User: The target is the manganese transport regulator from Bacillota: MLSPSLEDYLEEIYRFSLASGVVRVTDISKKLGVSLPSVSKALQKLNNQGYINYRPYEEILLTDQGCQKGSYLVERNQMLQEFLFLIQSQCDVSAETEAIEHYISDSTIQALHQLVGFFKENPTCYDNFLCFKEVKDEAKDLINI

The starting binder has 78 residues: QSPPEREYERTSRRYKRAKRRFRRAARRARRARLRSGDPGDPRVIAAELAARRAARRRHEALMEFLEALREYQESQYQ

Structure prediction before any mutation:
Amino acid sequence: MLSPSLEDYLEEIYRFSLASGVVRVTDISKKLGVSLPSVSKALQKLNNQGYINYRPYEEILLTDQGCQKGSYLVERNQMLQEFLFLIQSQCDVSAETEAIEHYISDSTIQALHQLVGFFKENPTCYDNFLCFKEVKDEAKDLINI
Amino acid sequence: QSPPEREYERTSRRYKRAKRRFRRAARRARRARLRSGDPGDPRVIAAELAARRAARRRHEALMEFLEALREYQESQYQ
């Protein structure tokens, strides 16, 4: 089971691998805003747990397990951001997603993914949700006059 | 500023405008229903059709914004 910190590292490794095919320690360090030694330590832990194959001064390569987990982490992050936009949360969506994503159970992530898909594929149902919110928001504004 | 970033910002502004327009149209439709009390009133029907058009435009703007967000985030790995 990956810690929240290691999940962040694996997610970034997967995103770089998908985009350019090459994963560099320096790119991870810059993206996460952490030192090169910190990246090296995280890569060693990911290697020891079977998510990547890594040796110093060699390419960082995802294992099959690493690809499966990395893909899930990226999809989870994207879905949570879409969820927060769909429900019209007033939050900083990126920051809030990063704060909560590691602590939500897989079964809840699955349920949220289905709800997001349902709203995206059923605009009429989503309109009903938004109309419900608008009535509640108007009542709240009148009370706060 | 990169092309994906420009598109993300453009679609974000479009989505915000479309949300605002939908809120106004929905409020006007609700008020028309309350004033008339008759769902067959031509004024109520017209206001509800306008709200539905605004809802479709907001939904399209949302989908474009979410796609632009995804592309912008992916571009940061190039």

Where do they meet?

Advisor: The binder's second helix lies along target residues Phe85, Lys120, Pro123, Tyr126 and Leu130, and near its end reaches Glu12, Arg15, Phe16 and Lys31. Arginines on the binder's first helix pair with the target's Glu134 and Glu138. All structures and binding outcomes here are computed predictions, not measurements.

User: Binder Arg70 grazes target Gln78. Does tyrosine in place of Arg70 strengthen predicted binding?

Advisor: No, predicted binding stays about the same. The tyrosine rests against target Gln78 and Glu82 and hydrogen-bonds to the latter, apparently adding little. The starting binder remains the parent, the design each mutation builds on.

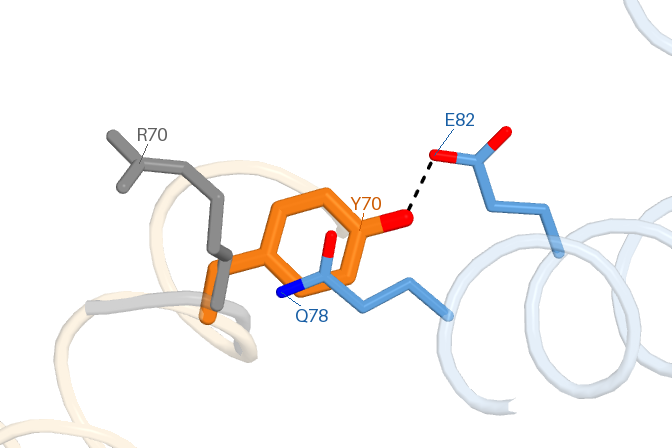
Tyrosine (orange) in place of binder Arg70 (gray), with target Gln78 and Glu82 (blue). Only one of the repeated predictions is pictured each time, with dashes for its possible hydrogen bonds; the text goes by what most predictions agree on, which may be fewer bonds.

User: Binder Met63 lies against target Lys120. Does the mutant with phenylalanine there hold on more tightly?

Advisor: Seemingly yes, by a large predicted margin, and it becomes the parent. The ring meets target Phe119 as well as Lys120, and may fill this spot better than flexible methionine. Binder Arg56 and His59 also gain hydrogen bonds, while the first helix loses salt bridges to target Glu134.

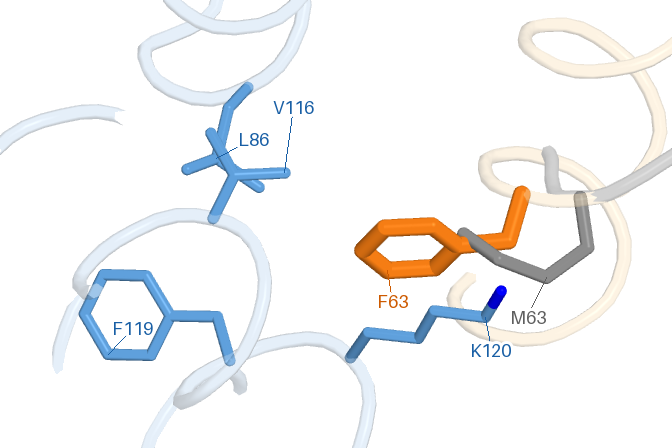
Phenylalanine in place of Met63, with target Leu86, Val116, Phe119 and Lys120.

User: Binder Gln73 hydrogen-bonds to target Gln81. What consequence does methionine in its place have?

Advisor: Essentially none for predicted binding, so the parent stays. Methionine only brushes target Arg15, Asn77 and Gln81. A new salt bridge from binder Arg70 to target Glu75 may offset the lost hydrogen bond.

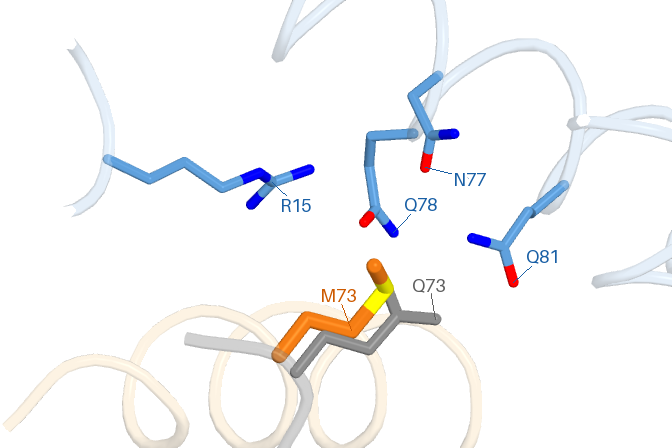
Methionine in place of Gln73, with target Arg15, Asn77, Gln78 and Gln81.

User: Binder Arg23 now has no stable contact, and Phe65 sits against target Phe85. Do leucine in place of Arg23 and serine in place of Phe65 strengthen predicted binding?

Advisor: No, predicted binding gets much weaker, and both are dropped. Leucine reaches target Leu130 and Glu134, but serine hardly meets Phe85, and binder Arg56 and His59 lose hydrogen bonds. Removing a ring from a hydrophobic contact is the likelier cause, though neither mutation appears alone.

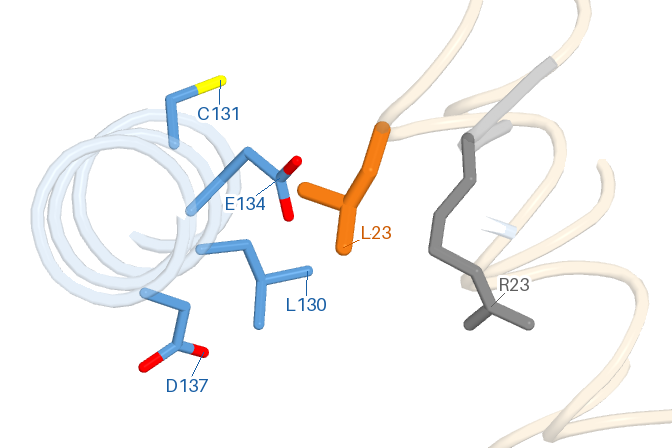
Leucine in place of Arg23, with target Leu130, Cys131, Glu134 and Asp137.

User: Binder Arg56 touches target Pro123, hydrogen-bonds to Thr124 and forms a salt bridge with Asp127. Does the mutant with histidine there hold on more tightly?

Advisor: Seemingly not; its predicted grip stays similar, and the parent is kept. Histidine makes only a glancing contact with target Asp127, which suggests the arginine's interactions are dispensable.

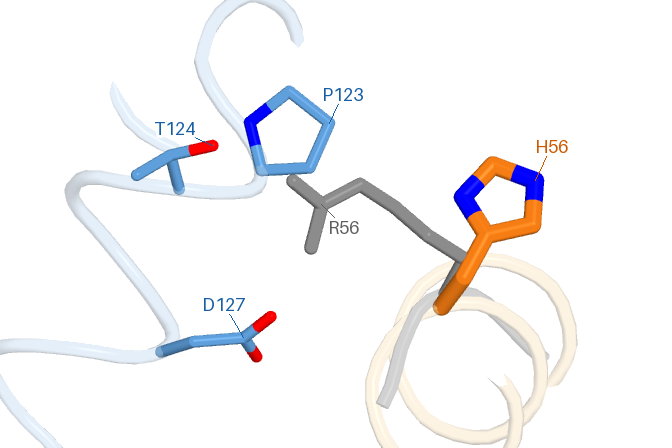
Histidine in place of Arg56, with target Pro123, Thr124 and Asp127.

User: Binder Arg58 pairs with target Asp127 and leans on Leu130. What consequence does phenylalanine in its place have?

Advisor: Predicted binding is about unchanged, so Arg58 stays. The ring contacts target Gln88 and Leu130, while binder Phe22 settles against Leu130 and Cys131. The extra packing may roughly balance the lost salt bridge.

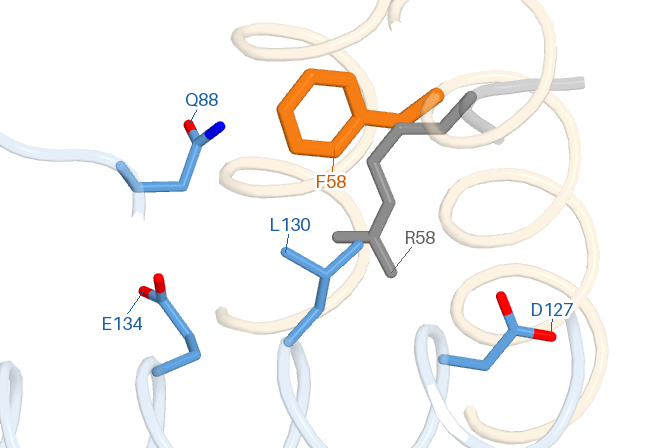
Phenylalanine in place of Arg58, with target Gln88, Asp127, Leu130 and Glu134.

User: Binder Leu62 rests on target Tyr126. Does methionine in its place strengthen predicted binding?

Advisor: No, predicted binding gets weaker, and leucine stays. Methionine still reaches target Tyr126, but binder Phe63 loses touch with target Phe119. Branched leucine may support the neighbouring packing better.

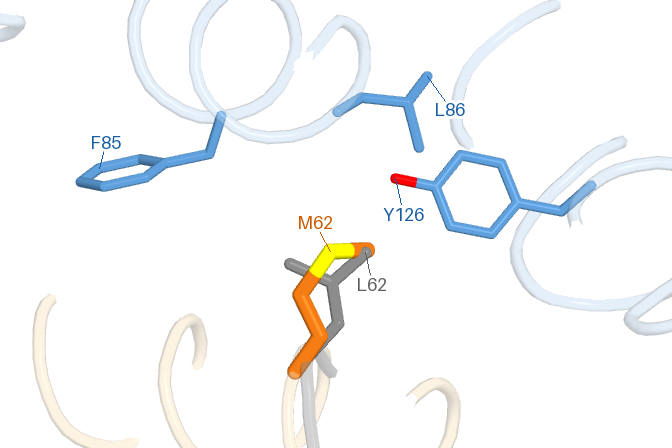
Methionine in place of Leu62, with target Phe85, Leu86 and Tyr126.

User: Binder Arg30 pairs with target Glu138. Binder His59 hydrogen-bonds to the backbone of target Phe119 and Lys120, and touches Lys120, Pro123 and Tyr126. Does the mutant with leucine in place of Arg30 and arginine in place of His59 hold on more tightly?

Advisor: Seemingly yes; its predicted grip is firmer, and it becomes the parent. Leu30 lies against target Glu138. Arg59 runs along target Pro123 and Tyr126 and forms a salt bridge with Asp127, while binder Arg58 loses its own. A long, positive side chain plausibly suits that mix of rings and acid, but the mutations' contributions cannot be separated.

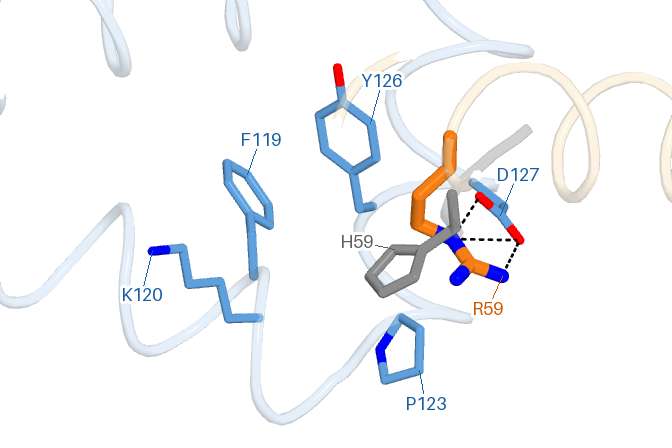
Arginine in place of His59, with target Phe119, Lys120, Pro123, Tyr126 and Asp127.

User: Binder Arg52 hydrogen-bonds to target Asn128, and Arg53 has no lasting contact. What consequence do histidine in place of Arg52 and glutamate in place of Arg53 have?

Advisor: Practically none for predicted binding, and neither is kept. Histidine preserves the bond to target Asn128 and adds contact with Cys131. Glutamate also stays clear of the target, which may be why the charge reversal is tolerated.

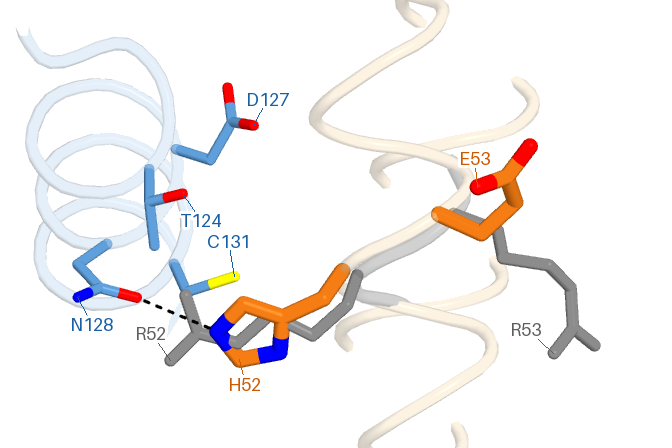
Histidine and glutamate in place of Arg52 and Arg53, with target Thr124, Asp127, Asn128 and Cys131.

User: Binder Ala51 makes no consistent contact. Does methionine in its place strengthen predicted binding?

Advisor: Yes, it strengthens predicted binding, and this mutant becomes the parent. Methionine reaches target Cys131 and Val135, probably covering nonpolar surface that alanine is too short to reach. Binder Leu30 also gains contact with target Ala139.

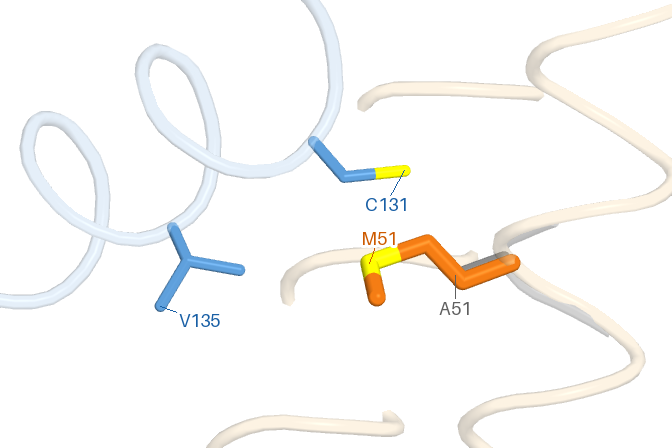
Methionine in place of Ala51, with target Cys131 and Val135.

User: Binder Tyr77 nestles against target Glu12, Arg15, Phe16 and Lys31, hydrogen-bonding to Glu12 and Lys31. Does the mutant with arginine there hold on more tightly?

Advisor: Seemingly not; its predicted grip loosens, so tyrosine stays. Arginine forms a salt bridge with target Glu12 and still touches Arg15 and Phe16, but brings positive charge close to Arg15 and Lys31. Tyrosine's neutral ring and hydroxyl probably suit these mixed charges better.

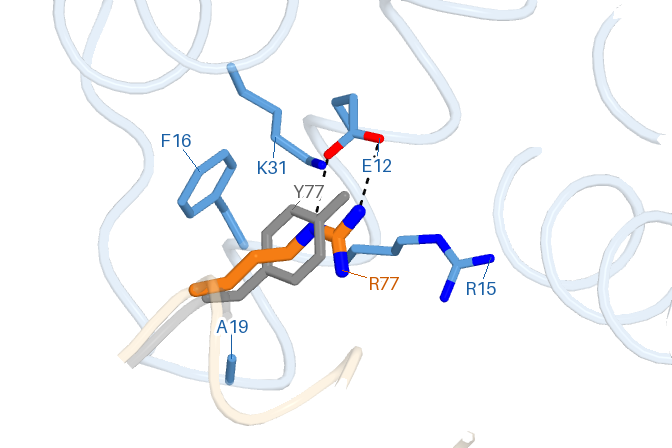
Arginine in place of Tyr77, with target Glu12, Arg15, Phe16, Ala19 and Lys31.

User: Binder Arg70 now leans on target Gln78. What consequence does glutamine in its place have?

Advisor: Predicted binding is about unchanged, and so is the parent. Glutamine only skims target Gln78, so that contact seems to matter little.

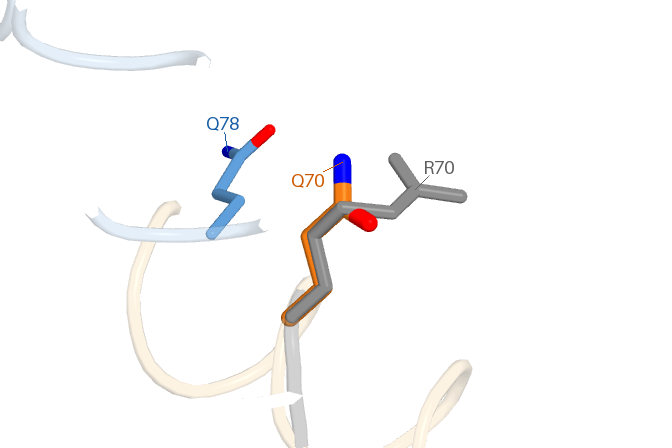
Glutamine in place of Arg70, with target Gln78.

User: Binder Arg52 still bonds to target Asn128, and Phe63 now contacts target Leu86 and Lys120. Do histidine in place of Arg52 and isoleucine in place of Phe63 strengthen predicted binding?

Advisor: No, predicted binding stays about the same, and neither is adopted. Histidine again meets target Asn128 and Cys131, while isoleucine finds no stable partner. Given phenylalanine's earlier benefit, the contacts don't readily explain this. The ring may matter less in this parent.

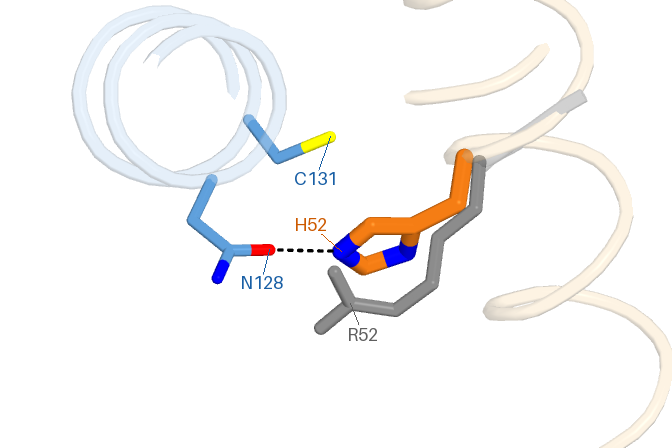
Histidine in place of Arg52, with target Asn128 and Cys131.

User: Back to binder Arg70, against target Gln78. Does the mutant with proline there hold on more tightly?

Advisor: Seemingly not; its predicted grip stays similar, and arginine remains. Proline scarcely reaches target Gln78. It usually disrupts helices, so this tolerance says more about the position's small part in the interface than about folding.

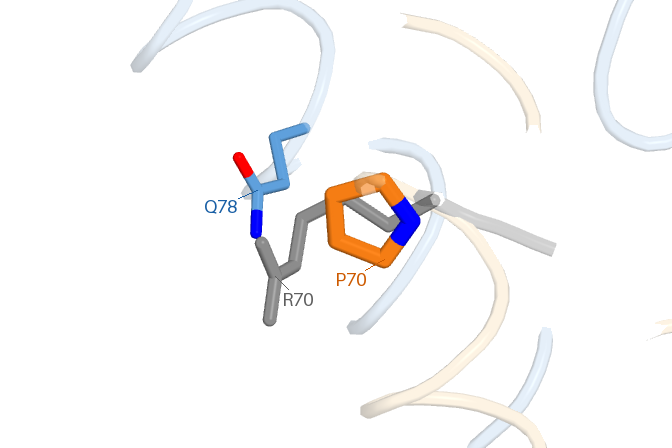
Proline in place of Arg70, with target Gln78.

User: Binder Phe22 lies against target Leu130, Cys131 and Glu134. What consequence does alanine in its place have?

Advisor: Hardly any for predicted binding, and the parent stands. Alanine loses those contacts, while binder Tyr15 gains a hydrogen bond to target Gln88 and binder Leu62 meets target Tyr126. Either these compensate or the ring contributes little.

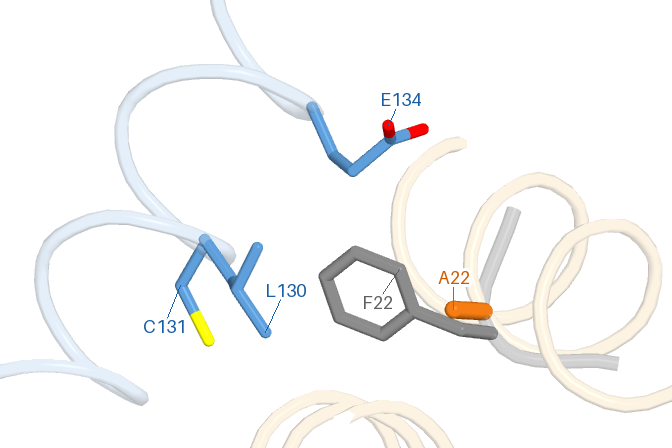
Alanine in place of Phe22, with target Leu130, Cys131 and Glu134.

User: Binder Arg56 now just brushes target Asp127, and Tyr77 keeps its contacts with target Glu12, Arg15, Phe16 and Lys31. Do leucine in place of Arg56 and methionine in place of Tyr77 strengthen predicted binding?

Advisor: No, predicted binding gets much weaker, and both are discarded. Leucine likewise only grazes target Asp127. Methionine shifts to target Arg15, Leu18 and Val74, with a backbone hydrogen bond to Ala19, and the bonds to Glu12 and Lys31 vanish. The single mutants at these positions point to losing tyrosine as the likelier cause, without proving it.

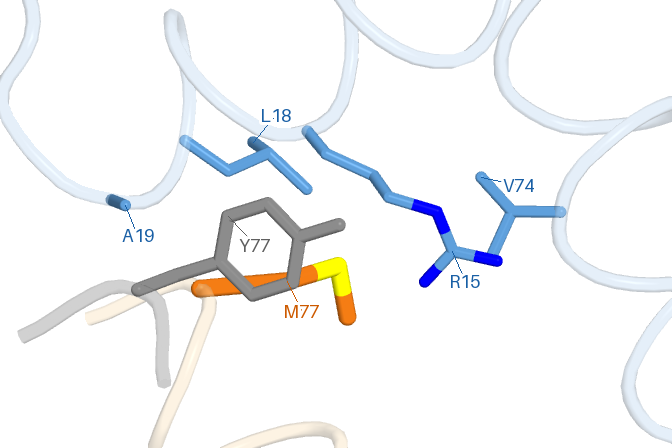
Methionine in place of Tyr77, with the old binder laid onto the new pose, and target Arg15, Leu18, Ala19 and Val74.

User: Binder Arg23 now touches target Glu134, and Arg58 hydrogen-bonds to target Gln88. Does the mutant with lysine in place of Arg23 and phenylalanine in place of Arg58 hold on more tightly?

Advisor: Seemingly yes; its predicted grip tightens, and both are kept. Lysine forms a salt bridge with target Glu134, and phenylalanine lies against Gln88 and Leu130. Binder Tyr15 and Lys19 take up hydrogen bonding to target Gln88. Phenylalanine alone made little difference earlier, when Arg58 still had a salt bridge to lose, so the gain could reflect the lysine, the changed parent or the combination.

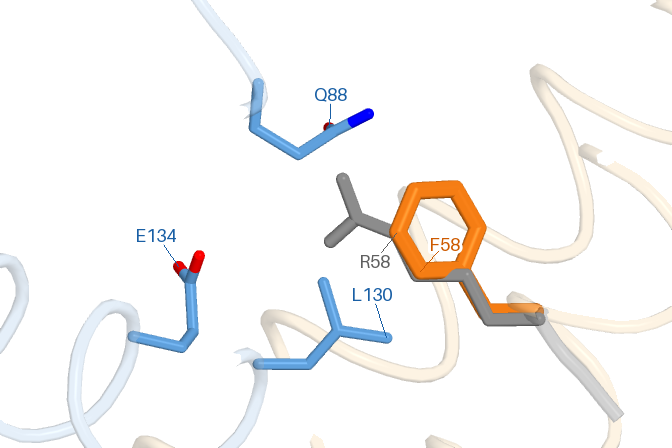
Phenylalanine in place of Arg58, with target Gln88, Leu130 and Glu134.

User: Which design is best overall?

Advisor: That last mutant, which carries Lys23, Leu30, Met51, Phe58, Arg59 and Phe63. It has a confidently modelled interface and is predicted to bind far better than the starting binder: QSPPEREYERTSRRYKRAKRRFKRAARRALRARLRSGDPGDPRVIAAELAMRRAARRFREALFEFLEALREYQESQYQ

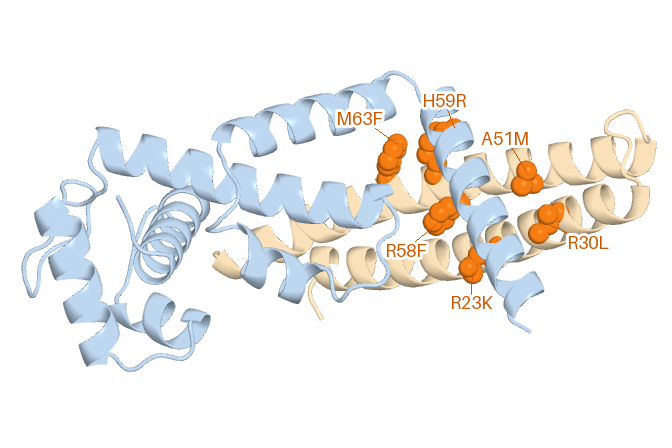
The final complex, with the target pale blue, the binder pale orange and side chains that differ from the start as orange spheres.

User: What does this target want from a binder?

Advisor: The predictions favor a hydrophobic face on the binder's second helix. Leu62, Phe65, Leu66 and Leu69 cover target Phe85, with Leu62 also on Tyr126, and Met51 reaches target Cys131 and Val135. Phe63, beside target Leu86 and Lys120, brings a large predicted gain over methionine, although isoleucine is tolerated in a later double mutant. Binder position 77 favors tyrosine, with its ring against target Phe16 and hydrogen bonds to Glu12 and Lys31.

With less certainty, because they arrive in pairs, the predictions favor positive side chains at binder positions 23 and 59, facing target Glu134 and Asp127, and nonpolar ones at 30 and 58. Binder positions 22, 52, 53, 56, 70 and 73 look tolerant, and extra contacts at 52 and 70 bring no clear gain. The things to avoid are methionine at 62, arginine at 77 and, probably, methionine at 77 or a small polar residue at 65.